Side-chain changes in a minibinder against orange carotenoid-binding protein

The binder covered a surface formed by several helices and a loop rich in alanine and proline, where hydrophobic side chains lay beside arginines and asparagines. This surface belonged to the orange carotenoid-binding protein of cyanobacteria.

Target sequence: MVATSNQNLISTPVEAVDTAITQFQQLTTDDQLAALWFIYLQTGKAITPAAPGAARLQLAEGLLNQVKAMSHQEQLQFMRNLVEKVNTPETRAYGVLSANTKLAFWYRLAQWMEDGTVIPMPYGYRMSEKGTQTLAKIEWLEFNQQITILRRIVVDMGVDPLA

Starting binder sequence: MSEEEIERVVKSLYFFLVLNDENDDPLYMEKLAEITREGFRAFLDGGGVEDIREVFNRYEEYRENFYSFMEALEGYVRSQQ

Backbone model:
């Protein structure tokens, strides 16, 4: 045991991102969905309506229209199925999207949750202590790290039919 | 513009660039954020298209992001009218 090991008390930027993702993935399904909503609130308020990549949303347009046409309960079940990797036509349609198209997909869903087109965050939902701690860690990261975390989380969701 | 307003615009421009770039390496993403901020600062300082291009051309890996940046910036400018 040498003194130099005590001088590395701060995570590297890559380690901070990896730690946050690992902690997020240990949360329950509903805590993961709630955490994604709160991360959207922190990052999405910075993003203006003029900024989204329209081409990315066109690639997901069919699936987005299907989800929009679902009932709120069906929308919630679809989002749970993404997290839990339940094999359905919809989770497979999501699974073949590129990483940035998955990110744009969730950005649109979150906008629709905000206006009620998609099931909003339930009033009174209580996130676990682990969920709250995970959010707190993400909240203090830089914006580019938060976007990296979001992209990697949403890439892990759904079912890749060729995997 | 306040620093808070500048950061909101920079984050919006940055997100647009991210959606148009497949590279997900965290260090690449960090540098792209820095370059986006520099490009917007060049614009705020009265820089023209070539001044902004030079920001992106300093870093060969980010040269093509100039085109996405200009598209996003034009959208921002139109939204101010």

The 81-residue binder made contact through its first two helices and the loop between them. Its Phe15 lay against target Ile47, Leu103, Tyr107 and Ile147, while its loop backbone formed hydrogen bonds with target Asn100 and Arg151. All structures, and all effects of changes on binding, were computed rather than measured. Each mutant was made from the best design so far, called the template.

1. Tyrosine in place of Leu27 and alanine in place of Glu30, both in the binder's second helix, were predicted to be helpful. Leu27 had made no lasting contact, whereas the larger tyrosine lay against target Ile10, Pro13 and Val14 and hydrogen-bonded to the backbone of Ile10 and Ser11. Binder Pro26 also gained contact with target Pro13, while position 30 only grazed target Asn144 before and after. Neither change could be credited alone, and both entered the template.

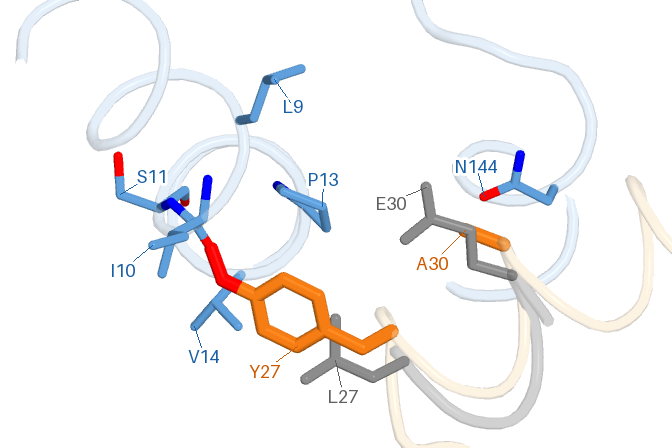
Tyrosine in place of Leu27 and alanine in place of Glu30, near target Ile10, Pro13, Val14 and Asn144, with old side chains gray, new ones orange and target residues blue. Throughout, dashed lines are the polar contacts of just the one model drawn; the text follows the consensus of the predictions, so the two can differ.

2. With alanine in place of Arg8, aspartate in place of Asn20 and isoleucine in place of Glu22, the mutant was predicted to bind much worse. The first two positions, in the first helix, had little contact to lose. In the loop, however, isoleucine could not keep Glu22's salt bridge to target Arg56. Binder Asp21 and Asp24 also lost their bonds to target Arg151 and Arg152, respectively, suggesting a wider disturbance of the loop.

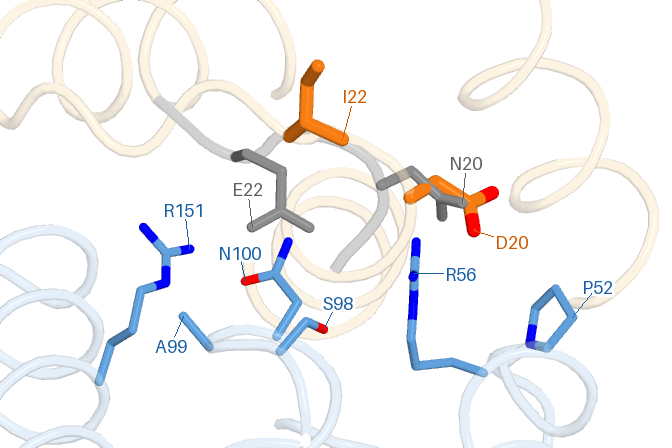
Isoleucine in place of Glu22 and aspartate in place of Asn20, with target Arg56, Asn100 and Arg151.

3. Isoleucine in place of Ser12, with asparagine in place of both Leu19 and Glu22, made the design far less likely to bind, by the model. In the template's first helix, Ser12 had touched target Thr48 and Leu19 had rested on target Leu103, while Glu22 had paired with target Arg56. The mutant could not be placed reliably on the target, so the cause remained unresolved.

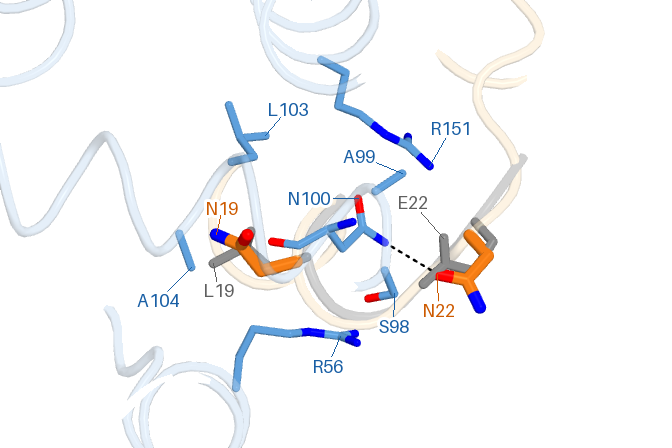
Asparagine in place of Leu19 and Glu22, with target Arg56, Asn100 and Leu103.

4. Tryptophan in place of Leu19 was expected to hurt. The indole kept leucine's contact with target Leu103 and also reached Pro52, Gly53, Arg56 and Ala104, although binder Tyr27 lost target Ile10. Broader contact was thus no guarantee of improvement, perhaps because the bulky ring shifted the binder's seating.

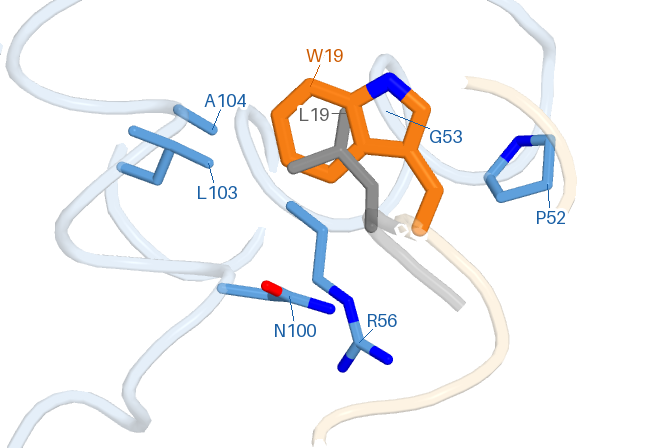
Tryptophan in place of Leu19, with target Pro52, Arg56, Leu103 and Ala104.

5. Valine in place of Leu19 was predicted to be very harmful. Leucine had touched target Leu103 while its backbone bonded to Arg56 and Asn100, but valine gave no dependable arrangement of the complex. Valine is shorter, branches close to the backbone and favors helices less. Together with the tryptophan result, this suggested a site suited to leucine's size and shape.

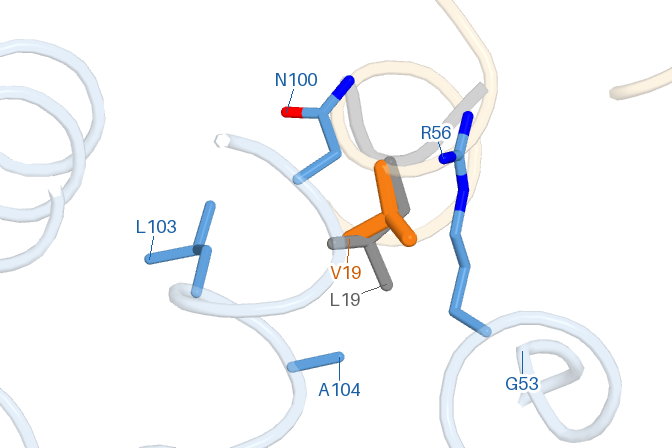
Valine in place of Leu19, with target Arg56, Asn100 and Leu103.

6. Alanine in place of Pro26, early in the second helix, gave a mutant predicted to bind worse. Proline had covered target Pro13 and Val14, whereas alanine reached only Val14, and binder Tyr27 lost target Ile10. The proline ring probably supplied both nonpolar surface and local rigidity.

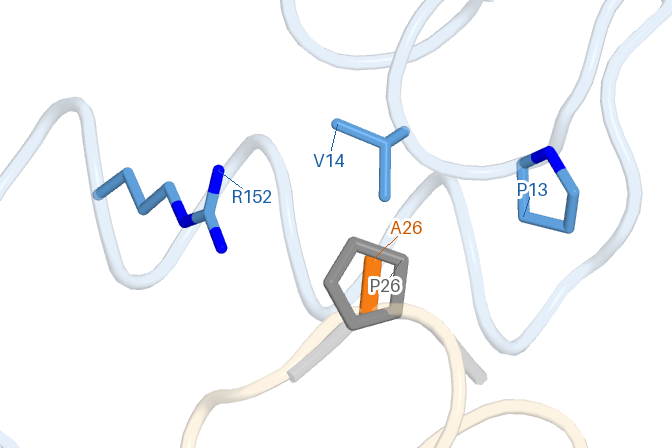
Alanine in place of Pro26, with target Pro13, Val14 and Arg152.

7. Asparagine in place of Phe16, in the first helix, was expected to help greatly. Phenylalanine had leaned on Ala50 and Pro52 in the target's loop. Asparagine kept the Ala50 contact and hydrogen-bonded to the backbone of Gly53, while binder Leu19 settled against target Asn100 and Ala104. A small amide apparently suited the loop's polar backbone better than a large ring did. This mutant became the template.

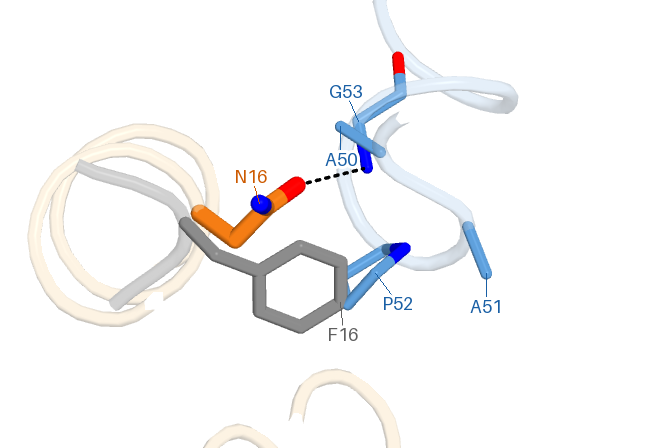
Asparagine in place of Phe16, with target Ala50, Ala51, Pro52 and Gly53.

8. Glycine in place of Ser12, asparagine in place of Glu22 and phenylalanine in place of Tyr27 were together predicted to be very harmful. Serine had touched target Ile47 and bonded to the Thr48 backbone; glycine did neither, and binder Asn16 lost target Ala50. Asn22 retained a hydrogen bond to target Asn100, and Phe27 still covered target Pro13 and Val14. Glycine, which tends to loosen helices, was therefore a plausible but unproven cause.

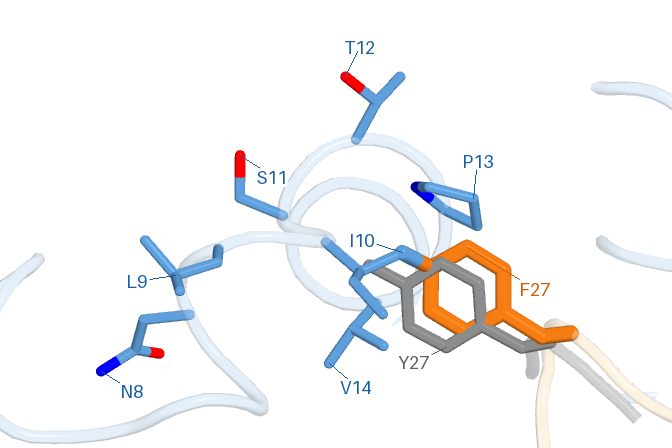
Phenylalanine in place of Tyr27, with target Ile10, Pro13 and Val14.

9. With histidine in place of Arg8 and asparagine in place of Asp21, the design was less likely to bind, by the model. Position 8 still touched target Ala46, and the backbone at position 21 still bonded to target Asn100 and Arg151. Both changes removed a charge, but the contacts did not explain the result.

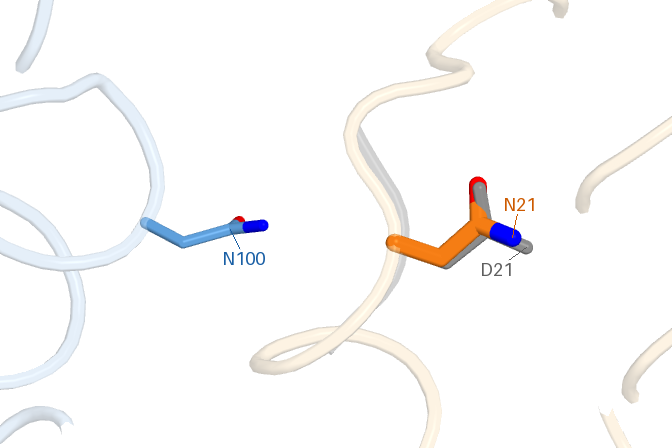
Asparagine in place of Asp21, with target Asn100.

10. Serine in place of Ala33, in the second helix, was predicted to be harmless but no improvement. Either small side chain only brushed target Asn144, although binder Met29 gained contact with target Thr148. The template kept alanine.

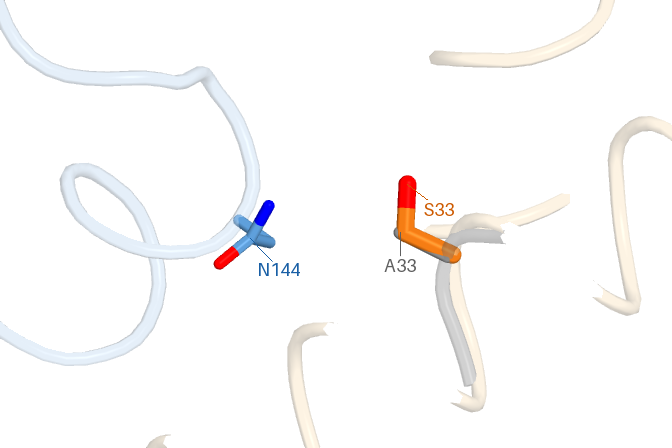
Serine in place of Ala33, with target Asn144.

11. Leucine in place of Tyr27, a return to the starting residue, left predicted binding about the same. Leucine kept tyrosine's contact with target Val14, but both it and binder Pro26 lost Pro13, while binder Met29 gained target Thr148. Tyrosine stayed in the template, yet seemed dispensable here, a caution against crediting it for the first mutant's gain.

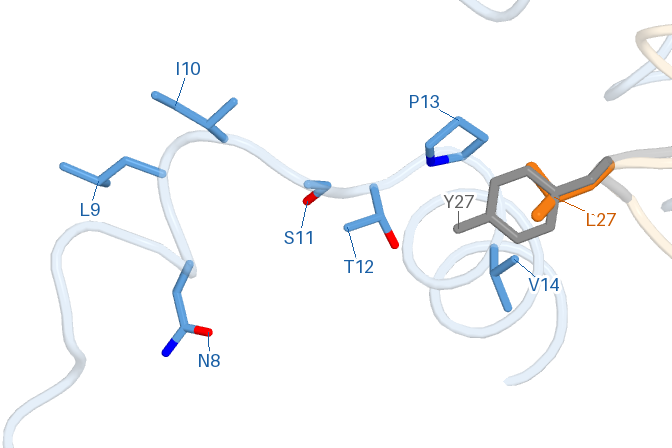
Leucine in place of Tyr27, with target Ile10, Pro13 and Val14.

12. Phenylalanine in place of Tyr14, proline in place of Glu22 and serine in place of Ala33 gave a mutant predicted to bind better. In the first helix, Phe14 kept tyrosine's contacts with target Phe143, Asn144 and Ile147. Pro22 gave up glutamate's hydrogen bond to target Asn100, and Ser33 now rested on Asn144. Binder Lys11 gained target Ala46, and Met29 moved from target Arg151 to Thr148. Proline may have stiffened the loop, or the less polar ring may have suited its neighbors; serine alone had been neutral. All three entered the template.

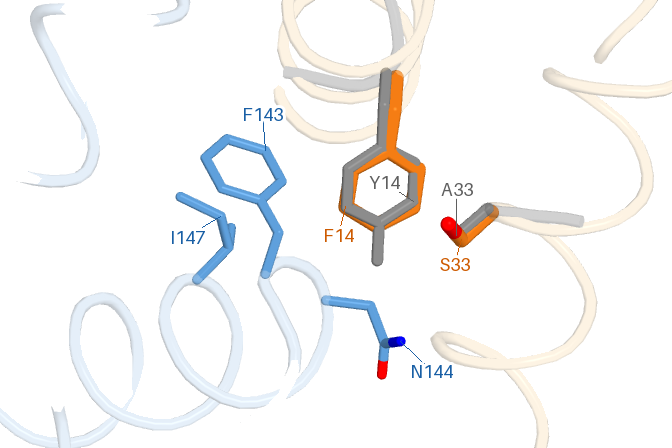
Phenylalanine in place of Tyr14 and serine in place of Ala33, with target Phe143, Asn144 and Ile147.

13. Tyrosine in place of both Phe14 and Met29, with isoleucine in place of Ser79, was expected to hurt badly. Position 14 kept its partners, and Ile79, in the fourth helix, scarcely reached target Thr48. In the second helix, Tyr29 traded methionine's contact with target Thr148 for packing and a hydrogen bond with Arg151. The backbones of binder Val18 and Asp21 lost their bonds to that arginine, so Tyr29 may have competed for it.

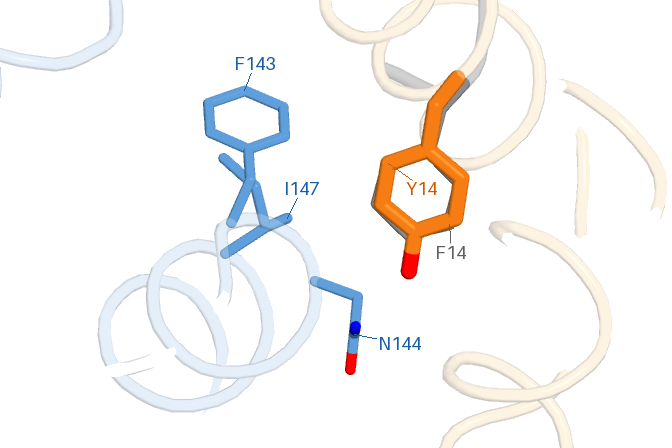
Tyrosine in place of Phe14, with target Phe143, Asn144 and Ile147.

14. Methionine in place of Arg8, with tyrosine in place of both Lys11 and Ser12, made binding far less likely, by the model. Met8 lay against target Ala46, Tyr11 left Ala46 but added Thr43, Ile47 and Ile147, and Tyr12 pressed on Ile47, which serine had only skimmed. Binder Pro26 lost target Val17. The added bulk may have tilted the binder, but the contacts offered no clear explanation.

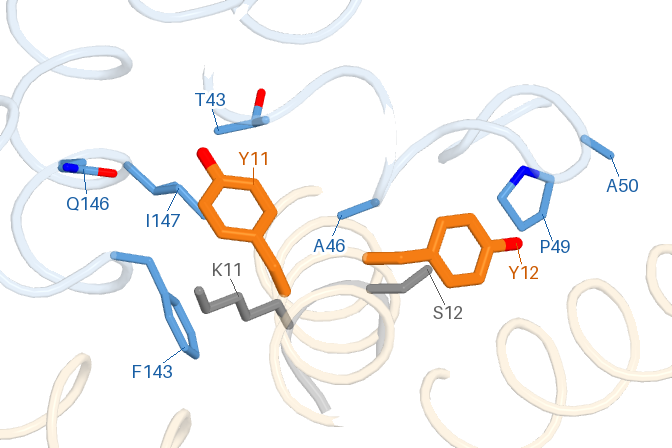
Tyrosine in place of Lys11 and Ser12, with target Thr43, Ala46, Phe143 and Ile147.

15. Tryptophan in place of Asp24, in the binder's loop, was predicted to be very harmful. Aspartate had held target Arg152 through a salt bridge and a backbone hydrogen bond. Tryptophan lost both and instead spread over target Ala99, Arg151, Arg152 and Val155. The new packing apparently could not replace the charge pairing.

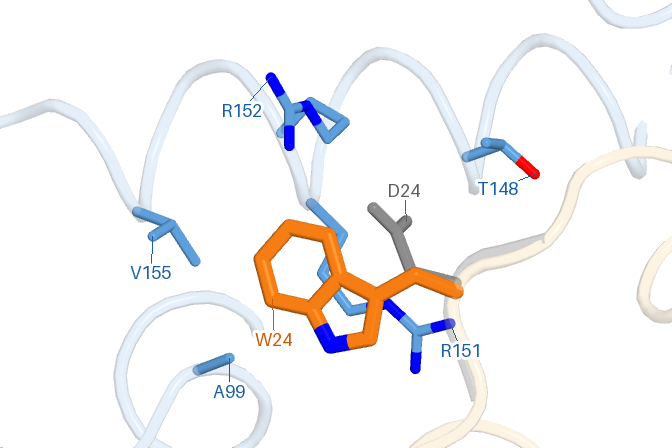
Tryptophan in place of Asp24, with target Ala99, Arg151, Arg152 and Val155.

The best design was mutant 12, which was predicted to bind far better than the starting binder. Its accumulated changes were Phe14, Asn16, Pro22, Tyr27, Ala30 and Ser33.

Final binder sequence: MSEEEIERVVKSLFFNLVLNDPNDDPYYMAKLSEITREGFRAFLDGGGVEDIREVFNRYEEYRENFYSFMEALEGYVRSQQ

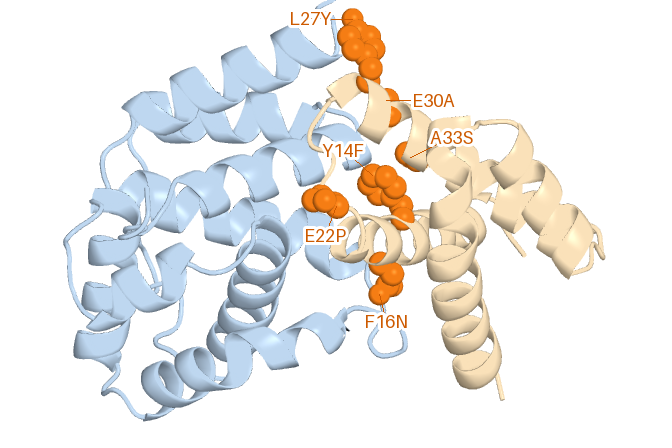
The final complex, with the target pale blue, the binder pale orange and side chains that differ from the start as orange spheres.

The predictions favored a hydrophobic face on the binder's first helix: Phe14 against target Phe143 and Ile147, Phe15 (never varied) against Ile47, Leu103 and Tyr107, and Leu19 against Leu103. Leucine was preferred there to both valine and tryptophan. Beside the target's loop, the small polar Asn16 gave the clearest gain from a single change, although in the final complex it rested on target Pro52 without the bond to Gly53.

The predictions also favored a binder loop whose backbone bonded to target Asn100 and Arg151, with acidic Asp24 facing Arg152. In the second helix, Pro26 was preferred against target Pro13 and Val14, while position 27 accepted tyrosine or leucine and position 33 alanine or serine. The model disfavored tryptophan at positions 19 and 24 despite its wider contacts. On the weaker evidence of combined changes, it also argued against replacing Ser12 or putting tyrosine at position 11 or 29.